The target is a phosphomevalonate dehydratase small subunit-like domain-containing protein from Bacillota.

Target sequence: MKKIRIKGRSEFPGCVQAEAIVSRKPLEGFTNCNFVHGYTTERNHPLFKVCYTDKVLVYPYPRGSGGFVYYGLGAKPAAFVHTESCPLTVNCAMTGRIPSMTDFEMDPLDYIETGDIVLVNADEGYIEITKRNQEVTI

Starting minibinder sequence: SLNMKIKKIEKKLNEMEGRSEVSLEELVDALREIVRLMKKADDEEYEILKKPLMLLEKIVAKQPGITIEDVIKAYIEREANE

Predicted complex (target, then binder):
């Protein structure tokens, strides 16, 4: 399997590898979120009822002022890969003590699909992507 | 029943809201009870339990030097040390 490495900026330290789930839409952390069981209840969301527990959550940013602090109360992602940076991304990761990265040199959304295995090394400042299979279109 | 337990925690939170000073330990205890109930709740009951959580946030906002983030961090540390 070919691995792809992308450098980025650490938001909270840690090193973890898990299956990725990907969303091009931001997630709300209080409204439309079951943060104890780890899924969004936003009906039109790409991750509607998809459990994020122990996954590498690849998405733009948390929406809502402080709502994402609740990730730490029960079910939480294994790591965050924030494809955009905003003031909330750091606070979200710190409260839950979740390894987190942002400000990547190449857009993770161009390389990561749901089901890929992603190593998030926030201690060293890179992610490493192992494609789930060879069916990725050219 | 869950409805009775929700009313009980709401009563306790209303009493806390009436006080001029509430300790971090009391705030964490209340959060822990809310989360415990949320873990057992179905989707409809879970949404009802957001009401006591919102009341807890209001109480925390009145406490100088304490944020909801502080309460959540203390809760996480307590659960990790159980």

Every structure and binding effect here is a computational prediction, not a laboratory measurement.

The first mutant makes two swaps in the binder, M54→Q and K73→S. M54, on helix 3, rests against target F30, while K73, on helix 4, has no steady partner. The modelled interaction stays about the same, so the starting design remains the current lead. Glutamine still lies against target F30 and serine just grazes target T95, which suggests that neither original side chain is essential.

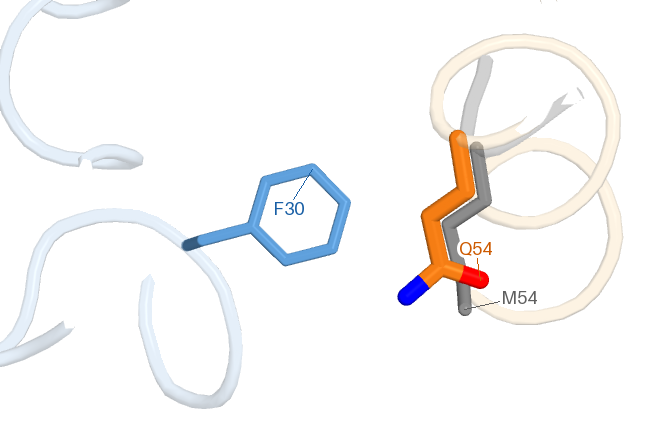
M54→Q beside target F30, with the old side chain in gray, the new one in orange and the target residue in blue. In every panel, a dashed line is a polar contact in that particular model; the discussion ignores those that don't recur across predictions.

Next come V35→M and Y46→R. V35, on helix 2, touches target L73. Y46, on helix 3, lies across target N34, F35 and V36 and hydrogen-bonds to the F35 backbone. This mutant is expected to be a far weaker binder, and it cannot be placed reliably on the target. Putting a charge against that largely nonpolar patch may be costly, as may crowding at binder position 35, but the effects cannot be separated.

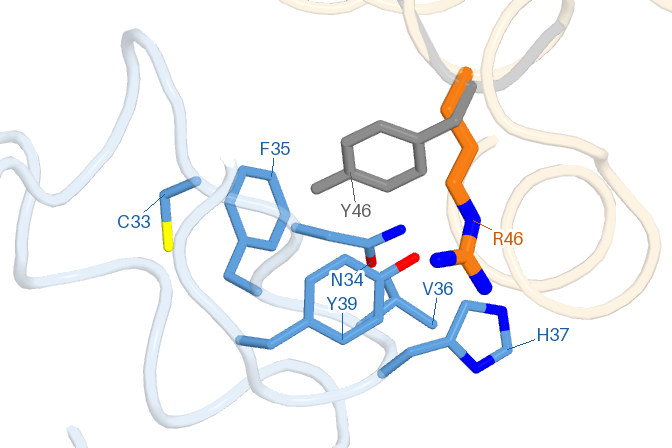
Y46→R, overlaid on the earlier design's pose, with target C33 through H37 and Y39.

Y75→S removes a helix 4 ring that leans on target L73. The swap is expected to help, and this becomes the current lead. Serine hardly reaches that leucine, but binder V35 gains a contact with target F35, and binder E69 a hydrogen bond to target N91. Any benefit probably comes from the surrounding interface settling differently.

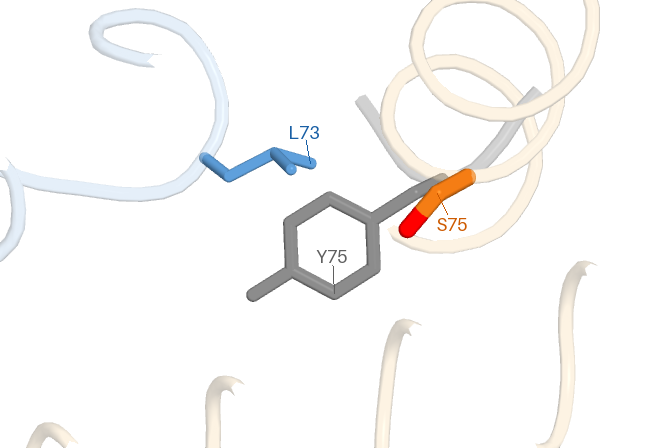
Y75→S beside target L73.

Y46→L replaces the tyrosine, which in the current lead touches target N34 and V36 and hydrogen-bonds to the backbone of target C33 and F35. Predicted binding is essentially unchanged, and the swap is not kept. Leucine holds on to target N34 and V36 without those bonds, while binder K39 and D43 gain hydrogen bonds and binder V35 and K50 lose contacts. Nonpolar bulk seems to do much of the job at position 46.

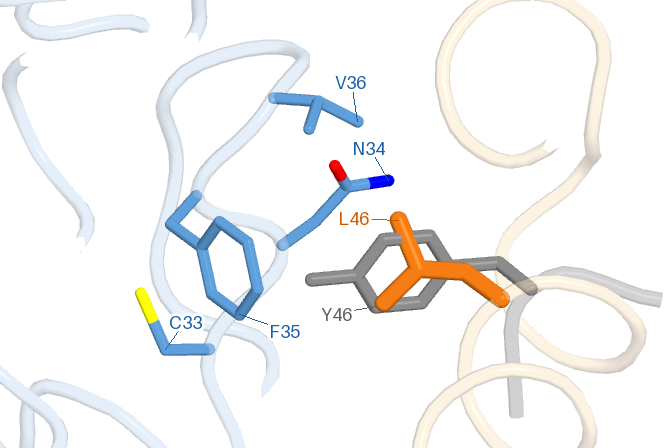
Y46→L with target C33, N34, F35 and V36.

On helix 4, I72→M alters a side chain nestled among target V69, Y70, L73 and T95. The modelled interaction gets weaker, so isoleucine stays. Methionine misses target Y70, and binder V35 and K73 lose touch with target L73 and T95, respectively. A long, flexible chain probably fits this hydrophobic spot less well than a compact, branched one.

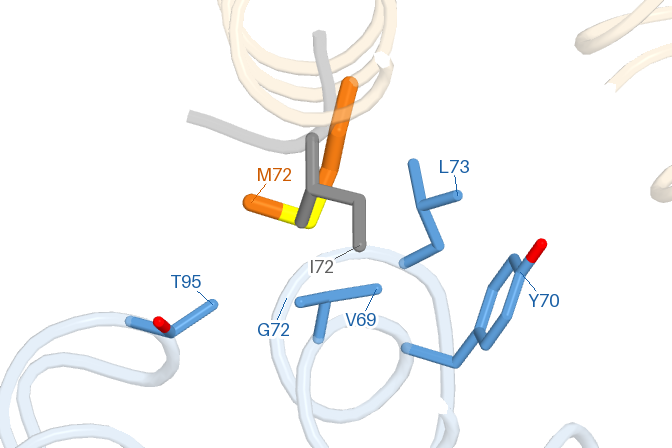
I72→M among target V69, Y70, G72, L73 and T95.

K50→L takes away a helix 3 lysine that lies against target F30 and hydrogen-bonds to the backbone of target F30 and T31. The swap is expected to make little difference and is left behind. Leucine simply rests on target T31. Its side chain cannot make hydrogen bonds, so either the lysine's bonds are worth little or the new packing compensates.

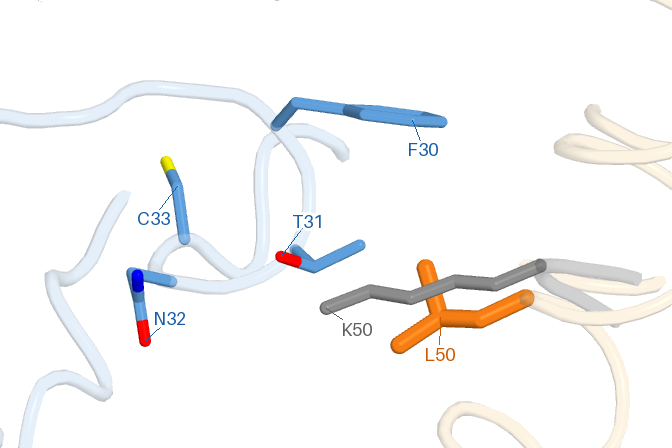
K50→L beside target F30, T31, N32 and C33.

Another mutant changes the same lysine, K50→F, along with A41→D at a loop residue that brushes target H37. The pair is expected to hurt and is dropped. Aspartate still only brushes the histidine, while phenylalanine sits on target C33. Despite some new contacts elsewhere, binder Y46 loses target V36 and its bond to the F35 backbone, and binder L53 loses target Y70. Since leucine is tolerated at position 50, the rigid ring may be disturbing its neighbours, though the added charge could also contribute.

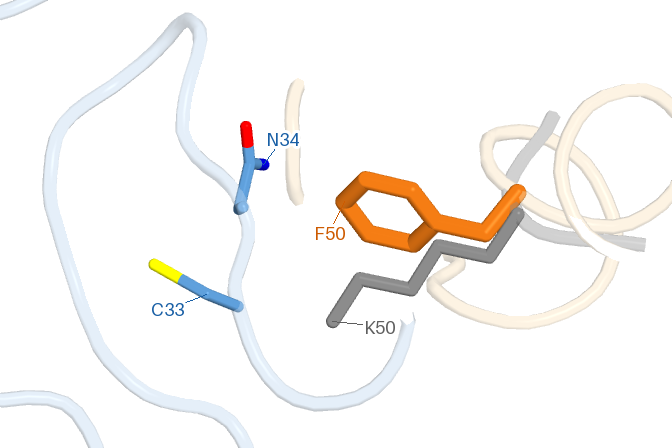
K50→F near target C33 and N34, with the old binder overlaid on the new pose.

Y46→K and L53→N both fall on helix 3, where Y46 covers target N34 and V36 and L53 sits among target F30, F35 and Y70. The result is expected to be a much weaker binder, and the current lead stands. No trustworthy arrangement of the complex emerges. A likely explanation is that charged and polar groups are poor substitutes against these aromatic and aliphatic surfaces.

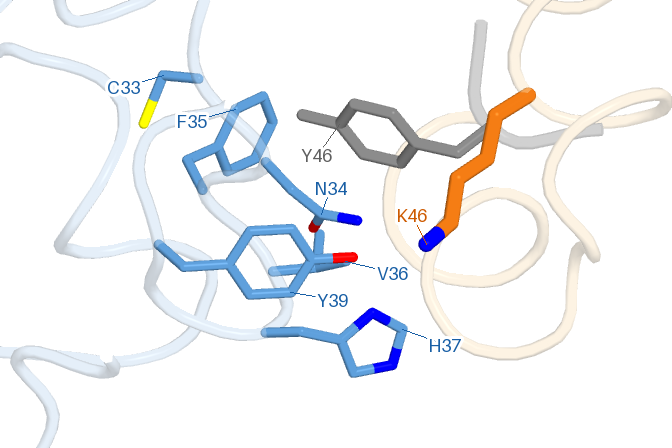
Y46→K, overlaid on the earlier design's pose, with target C33 through H37 and Y39.

Y46→F comes paired with I72→V. The first removes the hydroxyl from the tyrosine that bonds to the backbone of target C33 and F35; the second shortens the residue touching target V69, Y70, L73 and T95. The modelled interaction gets stronger, and both join S75 in the current lead. Phenylalanine covers target N34, F35 and V36, and valine keeps all its predecessor's partners except T95. Neither swap can take sole credit, but both are consistent with close nonpolar packing mattering more here than the lost hydrogen bonds.

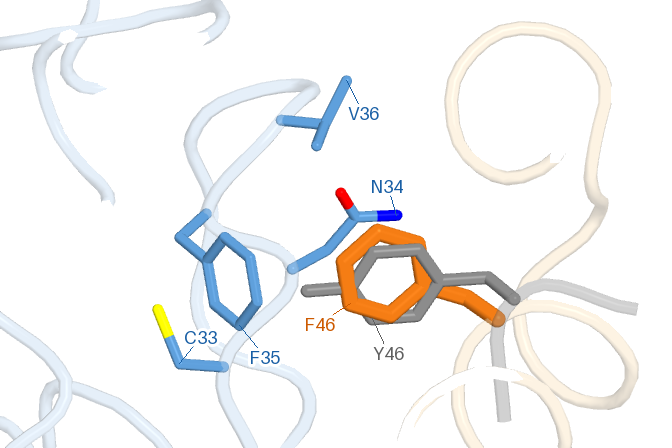
Y46→F with target C33, N34, F35 and V36.

I9→L changes a helix 1 residue with no steady target contact, and S75→Y restores tyrosine where serine only skims target L73. This mutant is expected to be a stronger binder and becomes the current lead. L9 stays off the interface, while Y75 settles against target L73 and binder V72 loses that contact. Because removing this tyrosine was favorable earlier, its value may depend on the intervening swaps, or L9 may act through the binder's fold. The contacts do not settle it.

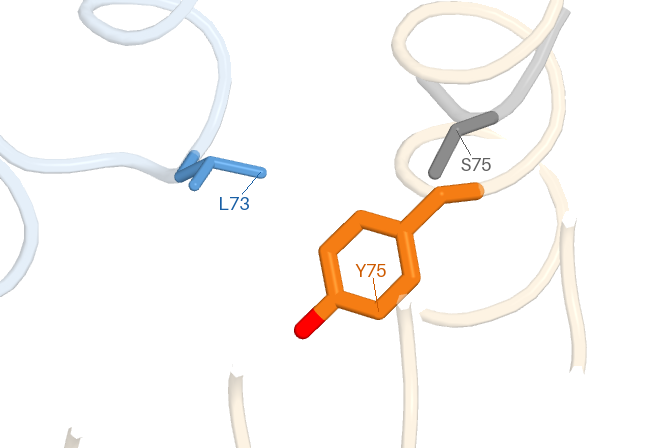
S75→Y beside target L73.

M38→G and K50→S follow. M38, on helix 2, presses against target F35 and V36, and K50 now touches target F30 and bonds to the backbone of target F30 and C33. Together they are expected to hurt badly, and neither is kept. Glycine scarcely meets target V36 and H37, and serine scarcely reaches target F30. Given that the lysine was replaceable by leucine, lost bulk is the likelier cause, and glycine may also loosen helix 2.

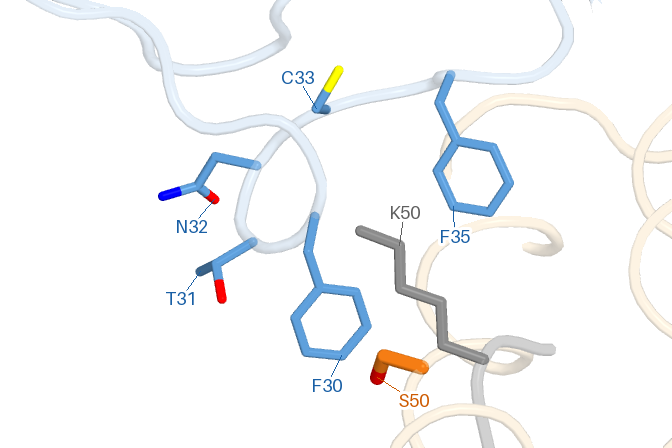
K50→S with target F30 through C33 and F35.

E47→D shortens a helix 3 side chain at the fringe of target N32, C33 and T41, while I76→M changes a helix 4 residue resting on target G72. The pair is expected to help, and both swaps enter the current lead. D47 has no steady partner, and M76 lies against target L73 instead of G72. Leucine may offer a better hydrophobic surface than glycine, though withdrawing the acid from the interface could matter too.

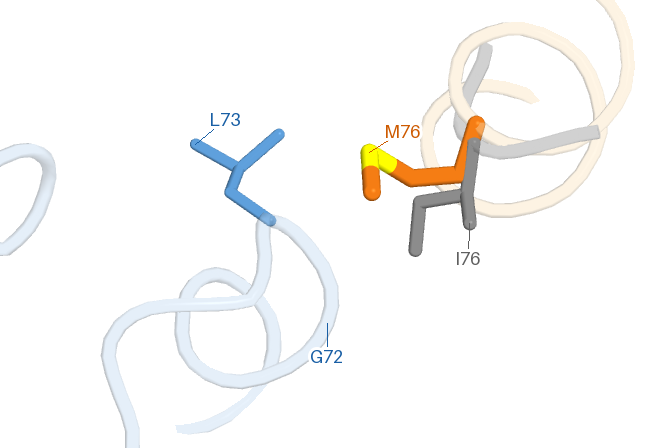
I76→M beside target G72 and L73.

K50→N and Y75→R change the lysine bonded to the backbone of target F30 and C33 and the ring lying on target L73. The modelled interaction gets far weaker, so both are discarded. The binder shifts, with asparagine hydrogen-bonding to target N32 and arginine hardly touching target L73. Binder D47 gains a salt bridge to target R43, but binder D43 loses its own to target K49. The new polar contacts apparently cannot make up for the original fit.

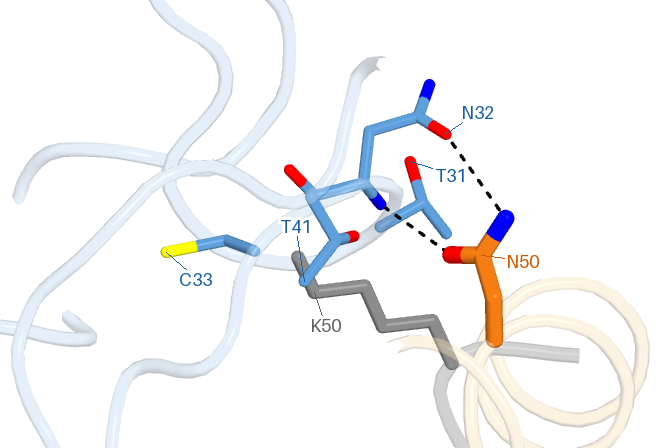
K50→N near target T31, N32, C33 and T41, with the old binder overlaid on the new pose.

M38→Q and L53→M involve two residues that share target F35, with M38 also touching target V36 and L53 target Y70. This is expected to be a much weaker binder and is set aside. In a shifted pose, glutamine bonds to the backbone of target C33, F35 and V36, and methionine meets target F30, T31 and F35 but leaves Y70. Binder F46 loses target F35, and binder D43 its bond to target Y39. Extra hydrogen bonds seem a poor trade for rearranging this hydrophobic cluster.

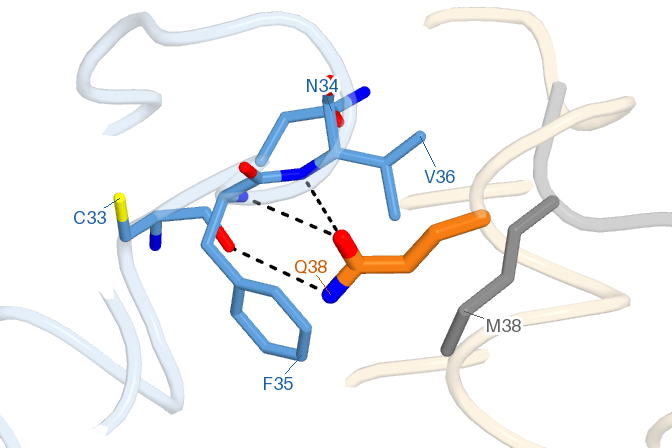
M38→Q with target C33, N34, F35 and V36.

D43→E and P52→I are both on helix 3. D43 hydrogen-bonds to target Y39, touches target T41 and forms a salt bridge with target K49; P52 has no steady partner. The swaps are expected to hurt severely and are not carried forward. Neither new residue makes a lasting target contact. Glutamate keeps the charge, but its extra carbon probably misplaces the carboxylate, and replacing proline may also reshape the helix.

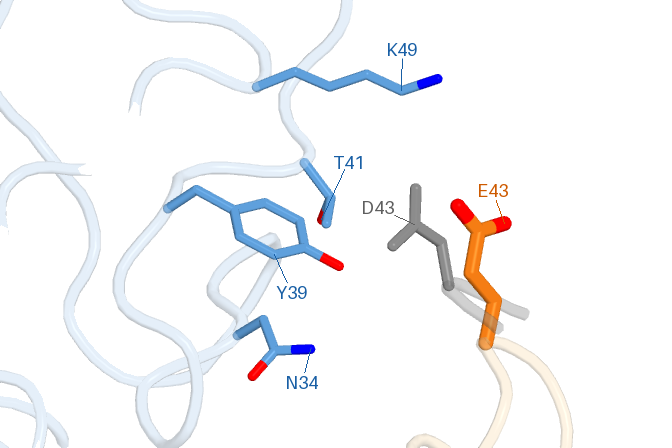
D43→E with target N34, Y39, T41 and K49.

K39→E is then combined with D43→E. K39, on helix 2, bonds through its backbone to target H37, while D43 engages target Y39, T41 and K49. The modelled interaction gets much weaker, leaving the current lead in place. The binder moves, with E39 touching target V36 and E43 making only a backbone hydrogen bond to target Y39. Binder F46 loses target N34, F35 and V36. The longer acid may again be responsible, though the charge reversal cannot be excluded.

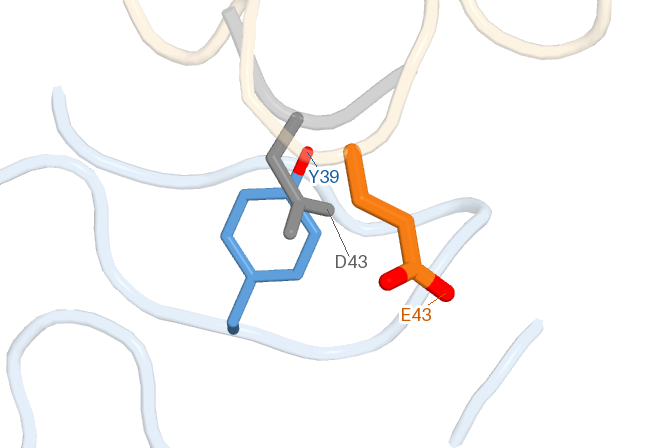
D43→E beside target Y39, with the old binder overlaid on the new pose.

D43→E with F46→L changes that same aspartate and the ring covering target N34, F35 and V36. The mutant is expected to be a far weaker binder and is not kept. In the altered pose, E43 touches target H37 and bonds through its backbone to target Y39, while leucine moves to target Y39, F48 and K49. Leucine was tolerated at position 46 in an earlier background, so suspicion falls on D43→E, although that swap is never tested alone.

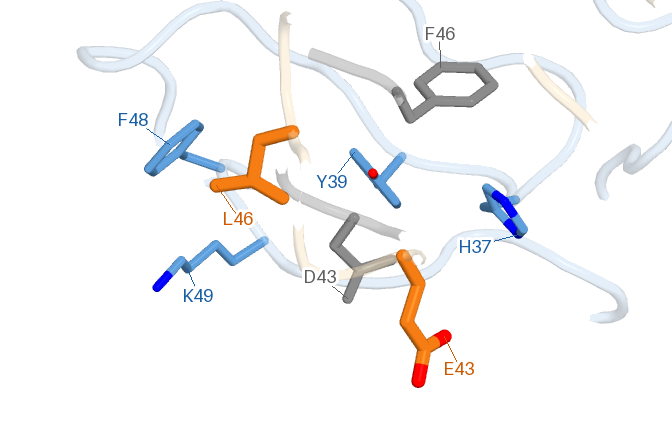
F46→L and D43→E near target H37, Y39, F48 and K49, with the old binder overlaid on the new pose.

The best design overall carries I9→L, Y46→F, E47→D, I72→V and I76→M, with position 75 back at tyrosine. It is expected to be a far stronger binder than the start, and its interface is confidently predicted.

Final sequence: SLNMKIKKLEKKLNEMEGRSEVSLEELVDALREIVRLMKKADDEEFDILKKPLMLLEKIVAKQPGITIEDVVKAYMEREANE

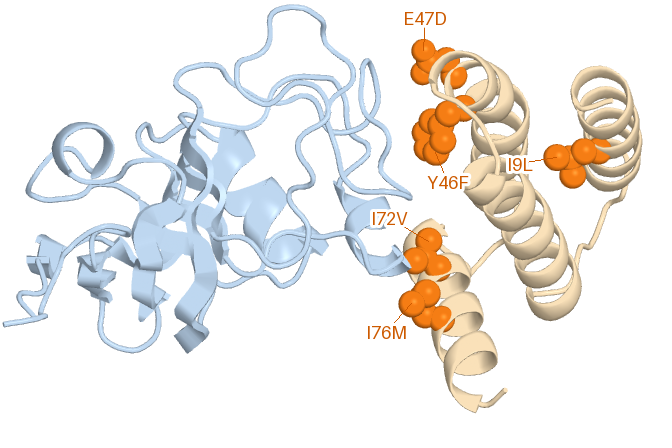
The whole final complex, with the target in pale blue, the binder in pale orange and side chains that differ from the start as orange spheres.

The predictions favor a binder that covers two hydrophobic patches on this target. Around target F35 and V36, that means methionine at binder position 38, phenylalanine or another sizeable nonpolar residue at 46, and leucine at 53 reaching across to target Y70. Around target V69, Y70 and L73, it means a compact, branched residue at binder position 72, supported by V35 and M76, while the preference at 75 appears to depend on context.

Among polar contacts, the predictions most favor keeping the short acid at binder position 43, facing target Y39 and K49. Binder position 50 accepts lysine or leucine, and 54 methionine or glutamine. They argue against methionine at 72 and, on the evidence of paired swaps only, against glutamate at 43, positive charge at 46, and tiny or polar replacements at 38 and 53.